Nanobody variants against a bacterial uroporphyrin-III methyltransferase

The nanobody covered a surface formed by the two ends of its target, a bacterial uroporphyrin-III methyltransferase: the N-terminal strand, and the C-terminal helix with its tail. CDR3 ran alongside the strand, while CDR1, CDR2 and the framework met the C-terminal end.

Target sequence: MEILEKRIYEKAEKEDGFRILVDRLWPRGMKKEDAHIDLWAKEIAPSNELRKSYHGKEIDFEEFNAKYLKELNENPETEAFLNQIKKHKTITLMTCVKDITISEVPVLKVFLIKKLL

Starting nanobody: QVQLVETGGGLVQPGGSLRLSCTASGFTVNDYGMRWVRQAPGKGLEWLSGIAPRSDYTTYADSVKGRFTISRDNAKNTLYLQMNSLQPDDTAVYFCAAMDIRPIGSLRVILKDAYWGQGTQVTVSS

In silico complex, binder last:
Amino acid sequence: MEILEKRIYEKAEKEDGFRILVDRLWPRGMKKEDAHIDLWAKEIAPSNELRKSYHGKEIDFEEFNAKYLKELNENPETEAFLNQIKKHKTITLMTCVKDITISEVPVLKVFLIKKLL
Amino acid sequence: QVQLVETGGGLVQPGGSLRLSCTASGFTVNDYGMRWVRQAPGKGLEWLSGIAPRSDYTTYADSVKGRFTISRDNAKNTLYLQMNSLQPDDTAVYFCAAMDIRPIGSLRVILKDAYWGQGTQVTVSS
């Protein structure tokens, strides 16, 4: 399996495989017909409380990482999500966040790597 | 030369136990996810178990959960599988594999088994 990370505003490409939006809120200025997503995984995205705390700068990335991993481990929807992505050779985790490296995407990617061992 | 070598297979009675070892040479297992996989006669590959590089996470197939235990000793460059309560349908060739989980670039990772052992035969028969 190959796991890619991309901003939703970048051009969709065949190499993206199964395209997954991992933001809880729909991206501003993006029509659903233009997004070319295969799955909107809002159920596994960070909670609204966690997202607001992080974007409001109440917590740093290290604390966000730890809290989001805890949410993923406790989330009953995680198993269904894992079963769905296992069907695909390539997946792309997508976010509207400008700097992917400080988004939820790298945290989710590490979590998925561990679950797919 | 890169190699994974399984040992510890053999003939065992139903209800018995075996411990498999998998030793790497030509590379270190430290940064790899390690896995056990088996192939029964006339069947496809069945994934059994995986273990993270620092042993902080393990996974098991439902068919072996509670009976099999994966472990690793990075200082000895070795992976283990303790198999208890063996039954005839556990008869198979058992393989270890090293999964390369290292990123390719900043925004991409490929999860694939980079190295495979030659396998060791386990036979469970009365």

Residues are numbered sequentially along each chain, not by an antibody scheme. All structures and outcomes here were predicted computationally, and none was tested by experiment. Each step made substitutions in the parent sequence, meaning the best design up to that point, and was compared with it.

Step 1. L107H/L111F lowered predicted affinity. In the parent sequence, CDR3 Leu107 and Leu111 made backbone hydrogen bonds with target Glu5 and Met1, respectively, and Leu111 sat against target Ile3, Ile113 and Leu116. The variant could not be placed reliably. Phenylalanine may have been too bulky for that hydrophobic patch, but the effects of the two substitutions could not be separated.

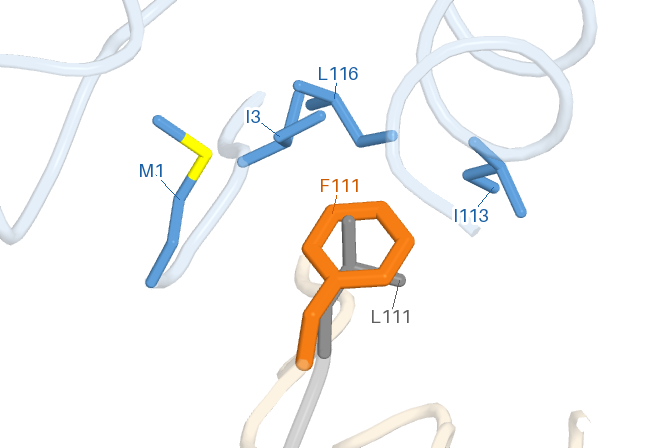
L111F beside target Met1, Ile3, Ile113 and Leu116, with the old side chain gray, the new one orange and target residues blue. Only one of the repeated predictions is pictured each time, with dashes for its possible hydrogen bonds; the text counts only contacts that most of the models share.

Step 2. With I110P, predicted binding was much weaker. CDR3 Ile110 had rested against target Glu2, between two binder residues whose backbones paired with the target strand, and no dependable binding mode remained. Proline lacks an amide hydrogen and restricts the backbone, so it probably distorted this extended segment.

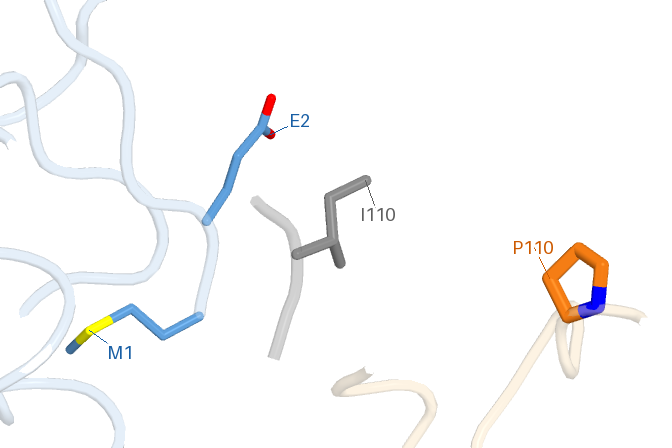
I110P overlaid on the parent pose, with target Met1 and Glu2.

Step 3. G50M/I110Q made the modelled interface deteriorate sharply. CDR2 Gly50 had only grazed target Leu117, while binder Ile110 lay against target Glu2; the variant's position was uncertain. Methionine might have crowded the target's tail, although glutamine could also have been responsible.

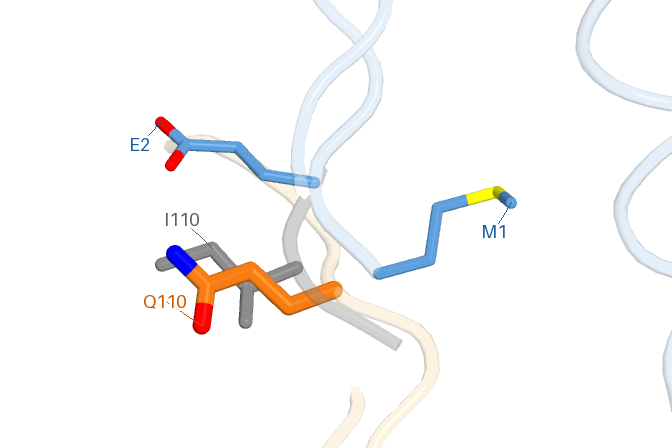
I110Q superimposed on the parent pose, near target Met1 and Glu2.

Step 4. V109L gave weaker predicted binding. CDR3 Val109 had paired its backbone with target Ile3 and fitted its side chain among target Ile3, Lys109 and Ile113. Leucine yielded no trustworthy pose despite being hydrophobic too, suggesting that the site suited valine's compact, strand-favoring shape.

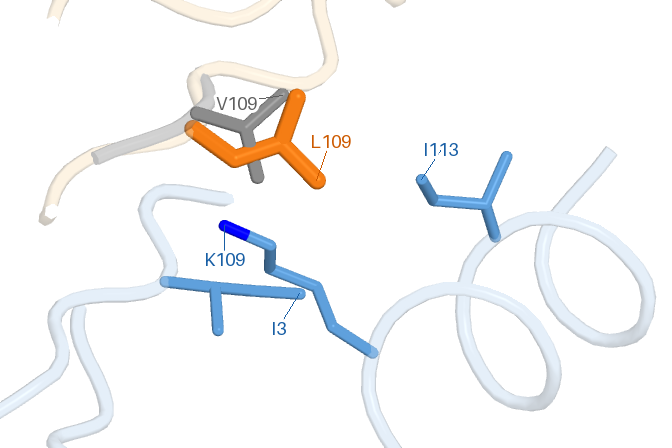
V109L among target Ile3, Lys109 and Ile113.

Step 5. After R35L, predicted affinity was far lower. Arg35 of CDR1 had leaned on target Leu117, and the variant had no well-defined placement. Leucine could in principle offer similar packing, so arginine's reach, or its charge near the end of the target chain, may have mattered.

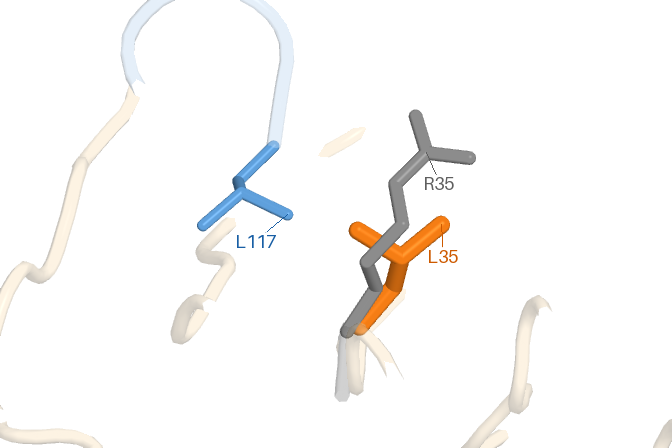
R35L overlaid on the parent pose, beside target Leu117.

Step 6. L107Y left predicted affinity about the same. Like leucine, tyrosine at this CDR3 position touched target Glu5 and made a backbone hydrogen bond with it. The ring was accommodated but added no contact, and the starting design remained the parent sequence.

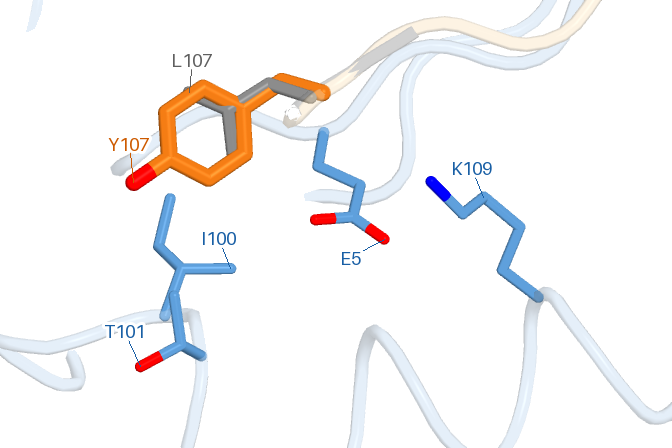
L107Y with target Glu5, Ile100, Thr101 and Lys109.

Step 7. L107F improved the modelled interface. Binder Phe107 kept the backbone bond and packing with target Glu5 and also reached target Ile100 and Thr101. Lacking tyrosine's hydroxyl, the ring may have settled more easily against that surface. This variant became the parent sequence.

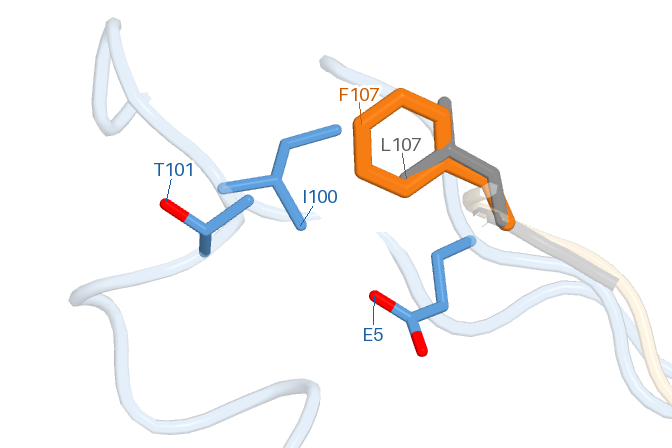
L107F with target Glu5, Ile100 and Thr101.

Step 8. I51F/F107R raised predicted affinity, and both substitutions were carried forward. Binder Arg107 retained the contacts with target Glu5 and traded packing on target Ile100 and Thr101 for a salt bridge with Glu10. In CDR2, Phe51 only brushed target Leu117, as isoleucine had. Elsewhere, binder Leu111 recovered packing on target Ile3, binder Tyr57 lost its hydrogen bond and packing with target Lys115, and binder Arg108 lost packing on target Glu2 while keeping its salt bridge. The new charge pair was a plausible source of the gain, though this step did not isolate it.

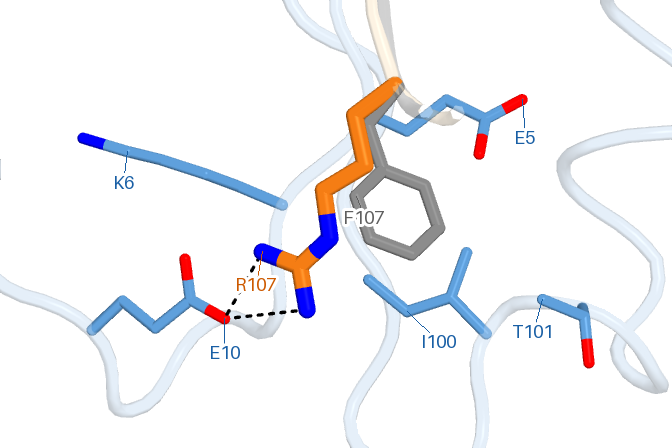
F107R with target Glu5, Lys6, Glu10, Ile100 and Thr101.

Step 9. I110T made no appreciable difference to predicted binding and was not retained. Threonine lay against target Glu2 just as binder Ile110 had. Both residues are beta-branched and suit strands, so shape seemed more important here than hydrophobicity.

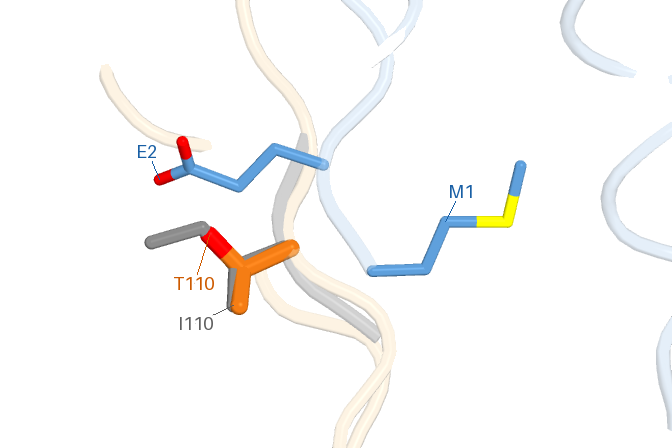
I110T beside target Met1 and Glu2.

Step 10. R108N weakened predicted binding greatly. CDR3 Arg108 had formed a salt bridge with target Glu2 and lain across target Leu4. The variant lacked a reliable pose, probably because short, neutral asparagine could replace neither interaction.

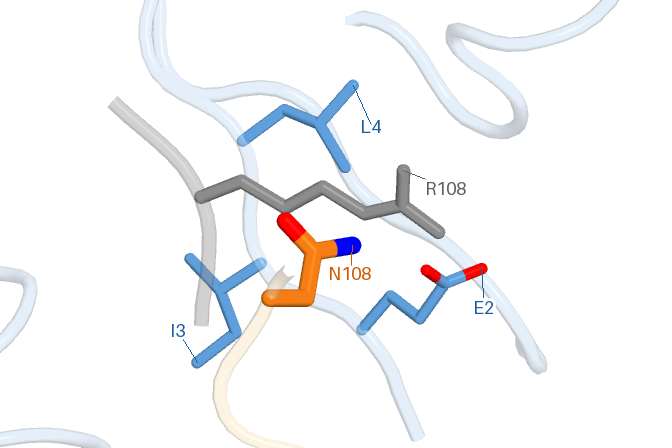
R108N superimposed on the parent pose, with target Glu2, Ile3 and Leu4.

Step 11. With R107F, the modelled interface deteriorated severely. The substitution removed the binder's charged partner for target Glu10, and the complex could no longer be modelled with confidence, which supported a role for Arg107 in this parent sequence. Yet Phe107 had been favorable in step 7, whose design differed from this variant only in having Ile51. Position 107 thus appeared to depend on position 51, in a way the contacts did not explain.

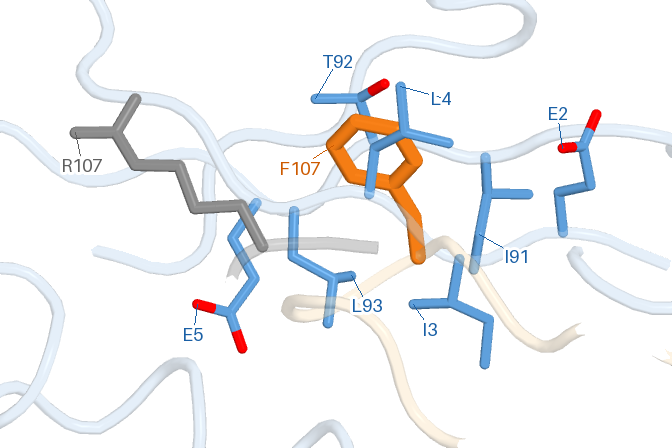
R107F overlaid on the parent pose, with target Glu2 to Glu5 and Ile91 to Leu93.

Step 12. S106P left the modelled interface essentially unchanged and was not kept. CDR3 Ser106 had only skimmed target Glu5 and Lys109, and proline made no consistent contact. Unlike position 110, this site lay just outside the paired strand, which may explain why it tolerated proline.

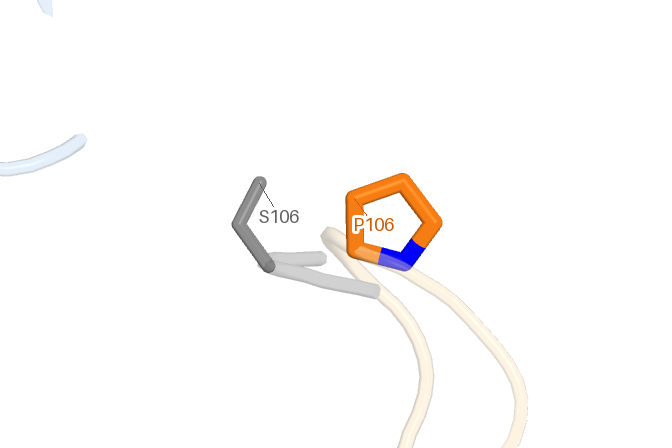
S106P, with no target residue near enough to be drawn.

Step 13. Predicted affinity was much lower with R108L. Where binder Arg108 had engaged target Glu2 and Leu4, leucine gave no convincing arrangement. It could plausibly have packed against target Leu4 but could not pair with the glutamate, so hydrophobic contact alone appeared insufficient.

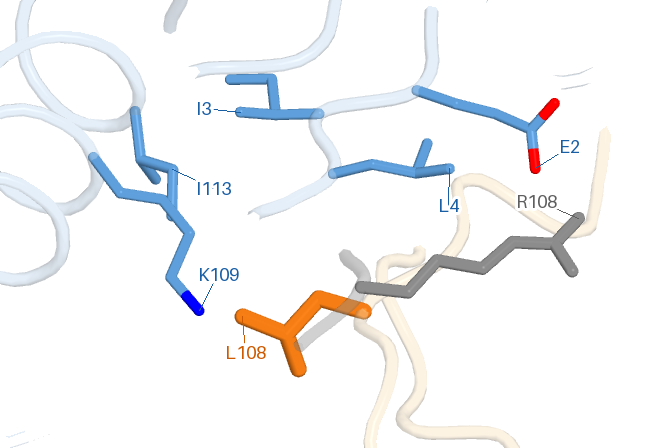
R108L laid onto the parent pose, with target Glu2, Ile3, Leu4, Lys109 and Ile113.

Step 14. L111A resulted in far weaker predicted binding. Binder Ala111 preserved the backbone hydrogen bond with target Met1 but lost the packing against target Ile3, Ile113 and Leu116. Since the backbone bond survived, the loss most likely came from leaving the hydrophobic patch between strand and helix unfilled.

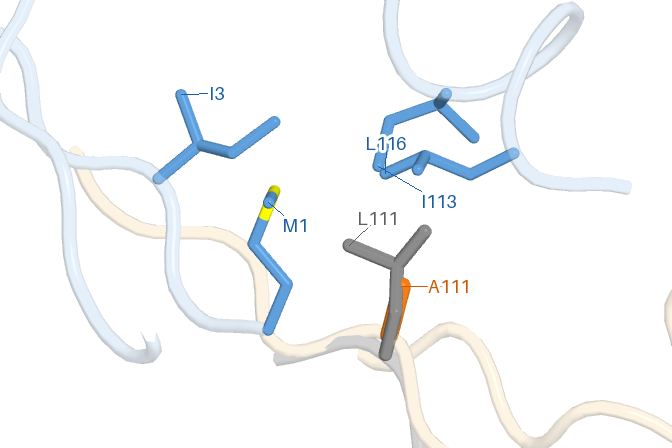
L111A with target Met1, Ile3, Ile113 and Leu116.

Step 15. R108M caused a large deterioration of the modelled interface. Methionine approaches arginine in length and flexibility, yet no credible pose replaced the one in which binder Arg108 met target Glu2 and Leu4. Together with the asparagine and leucine variants, this pointed to a need for the positive charge.

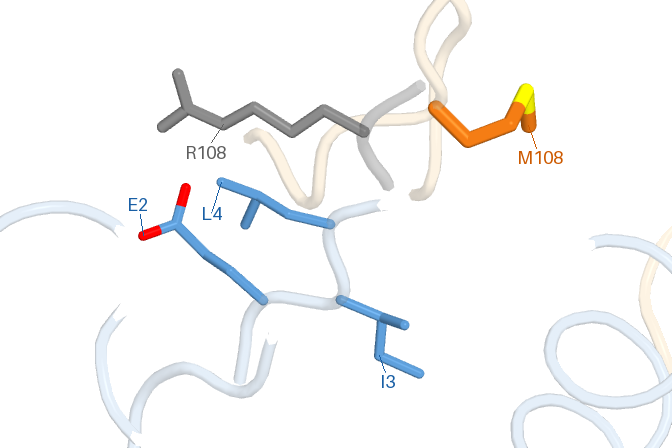
R108M overlaid on the parent pose, near target Glu2, Ile3 and Leu4.

Step 16. A52L strengthened predicted binding and was kept. CDR2 Ala52 had scarcely reached target Leu117, whereas leucine packed against both Leu117 and Lys114 of the target. The larger side chain probably filled spare room beside the terminal leucine and the aliphatic part of the lysine.

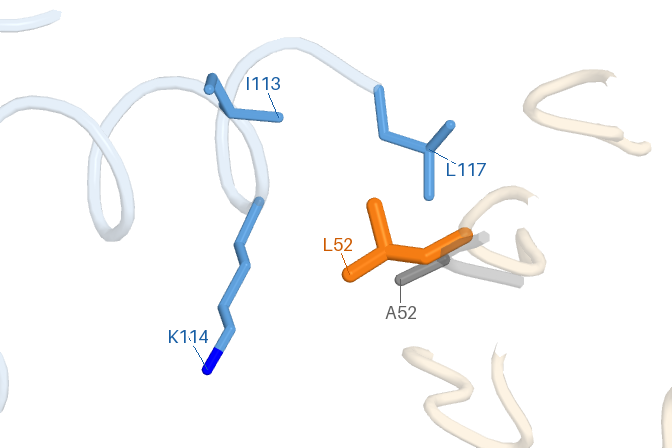
A52L with target Ile113, Lys114 and Leu117.

The best design overall came from step 16 and carried I51F/A52L/L107R relative to the start. Its predicted affinity was far higher than the starting design's, and its interface was modelled with confidence.

Final nanobody: QVQLVETGGGLVQPGGSLRLSCTASGFTVNDYGMRWVRQAPGKGLEWLSGFLPRSDYTTYADSVKGRFTISRDNAKNTLYLQMNSLQPDDTAVYFCAAMDIRPIGSRRVILKDAYWGQGTQVTVSS

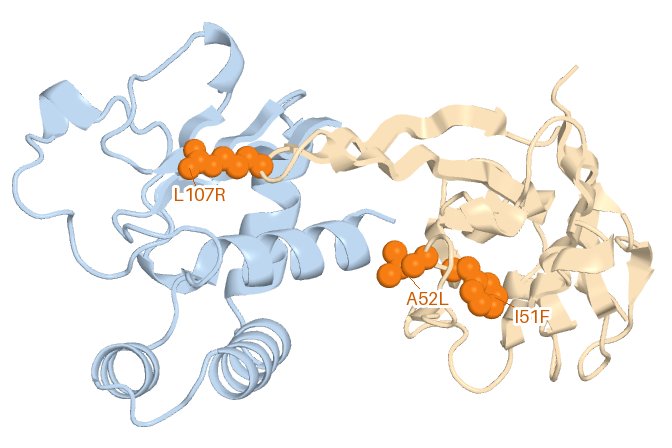
The whole final complex, with the target pale blue, the binder pale orange and the side chains that differ from the start as orange spheres.

Against this target, the predictions favored a CDR3 that paired with the N-terminal strand through the backbones of binder residues 107, 109 and 111. Along it, they preferred Arg107 opposite target Glu10 (tested only alongside binder Phe51) and Arg108 opposite target Glu2. Compact Val109 and larger Leu111 covered the hydrophobic surface between strand and helix, while position 110 accepted either beta-branched isoleucine or threonine.

At the target's C-terminal end, the predictions favored binder Arg35 and Leu52 against target Leu117. Binder Trp47, Tyr57, Met99 and Ile101 also contacted this end in the final model but were never varied. The changes to avoid, by these predictions, were proline within the paired strand, a neutral residue at 108, leucine at 35 or 109, alanine at 111, and Phe107 combined with Phe51. L107H/L111F and G50M/I110Q were also disfavored, but could be judged only as pairs.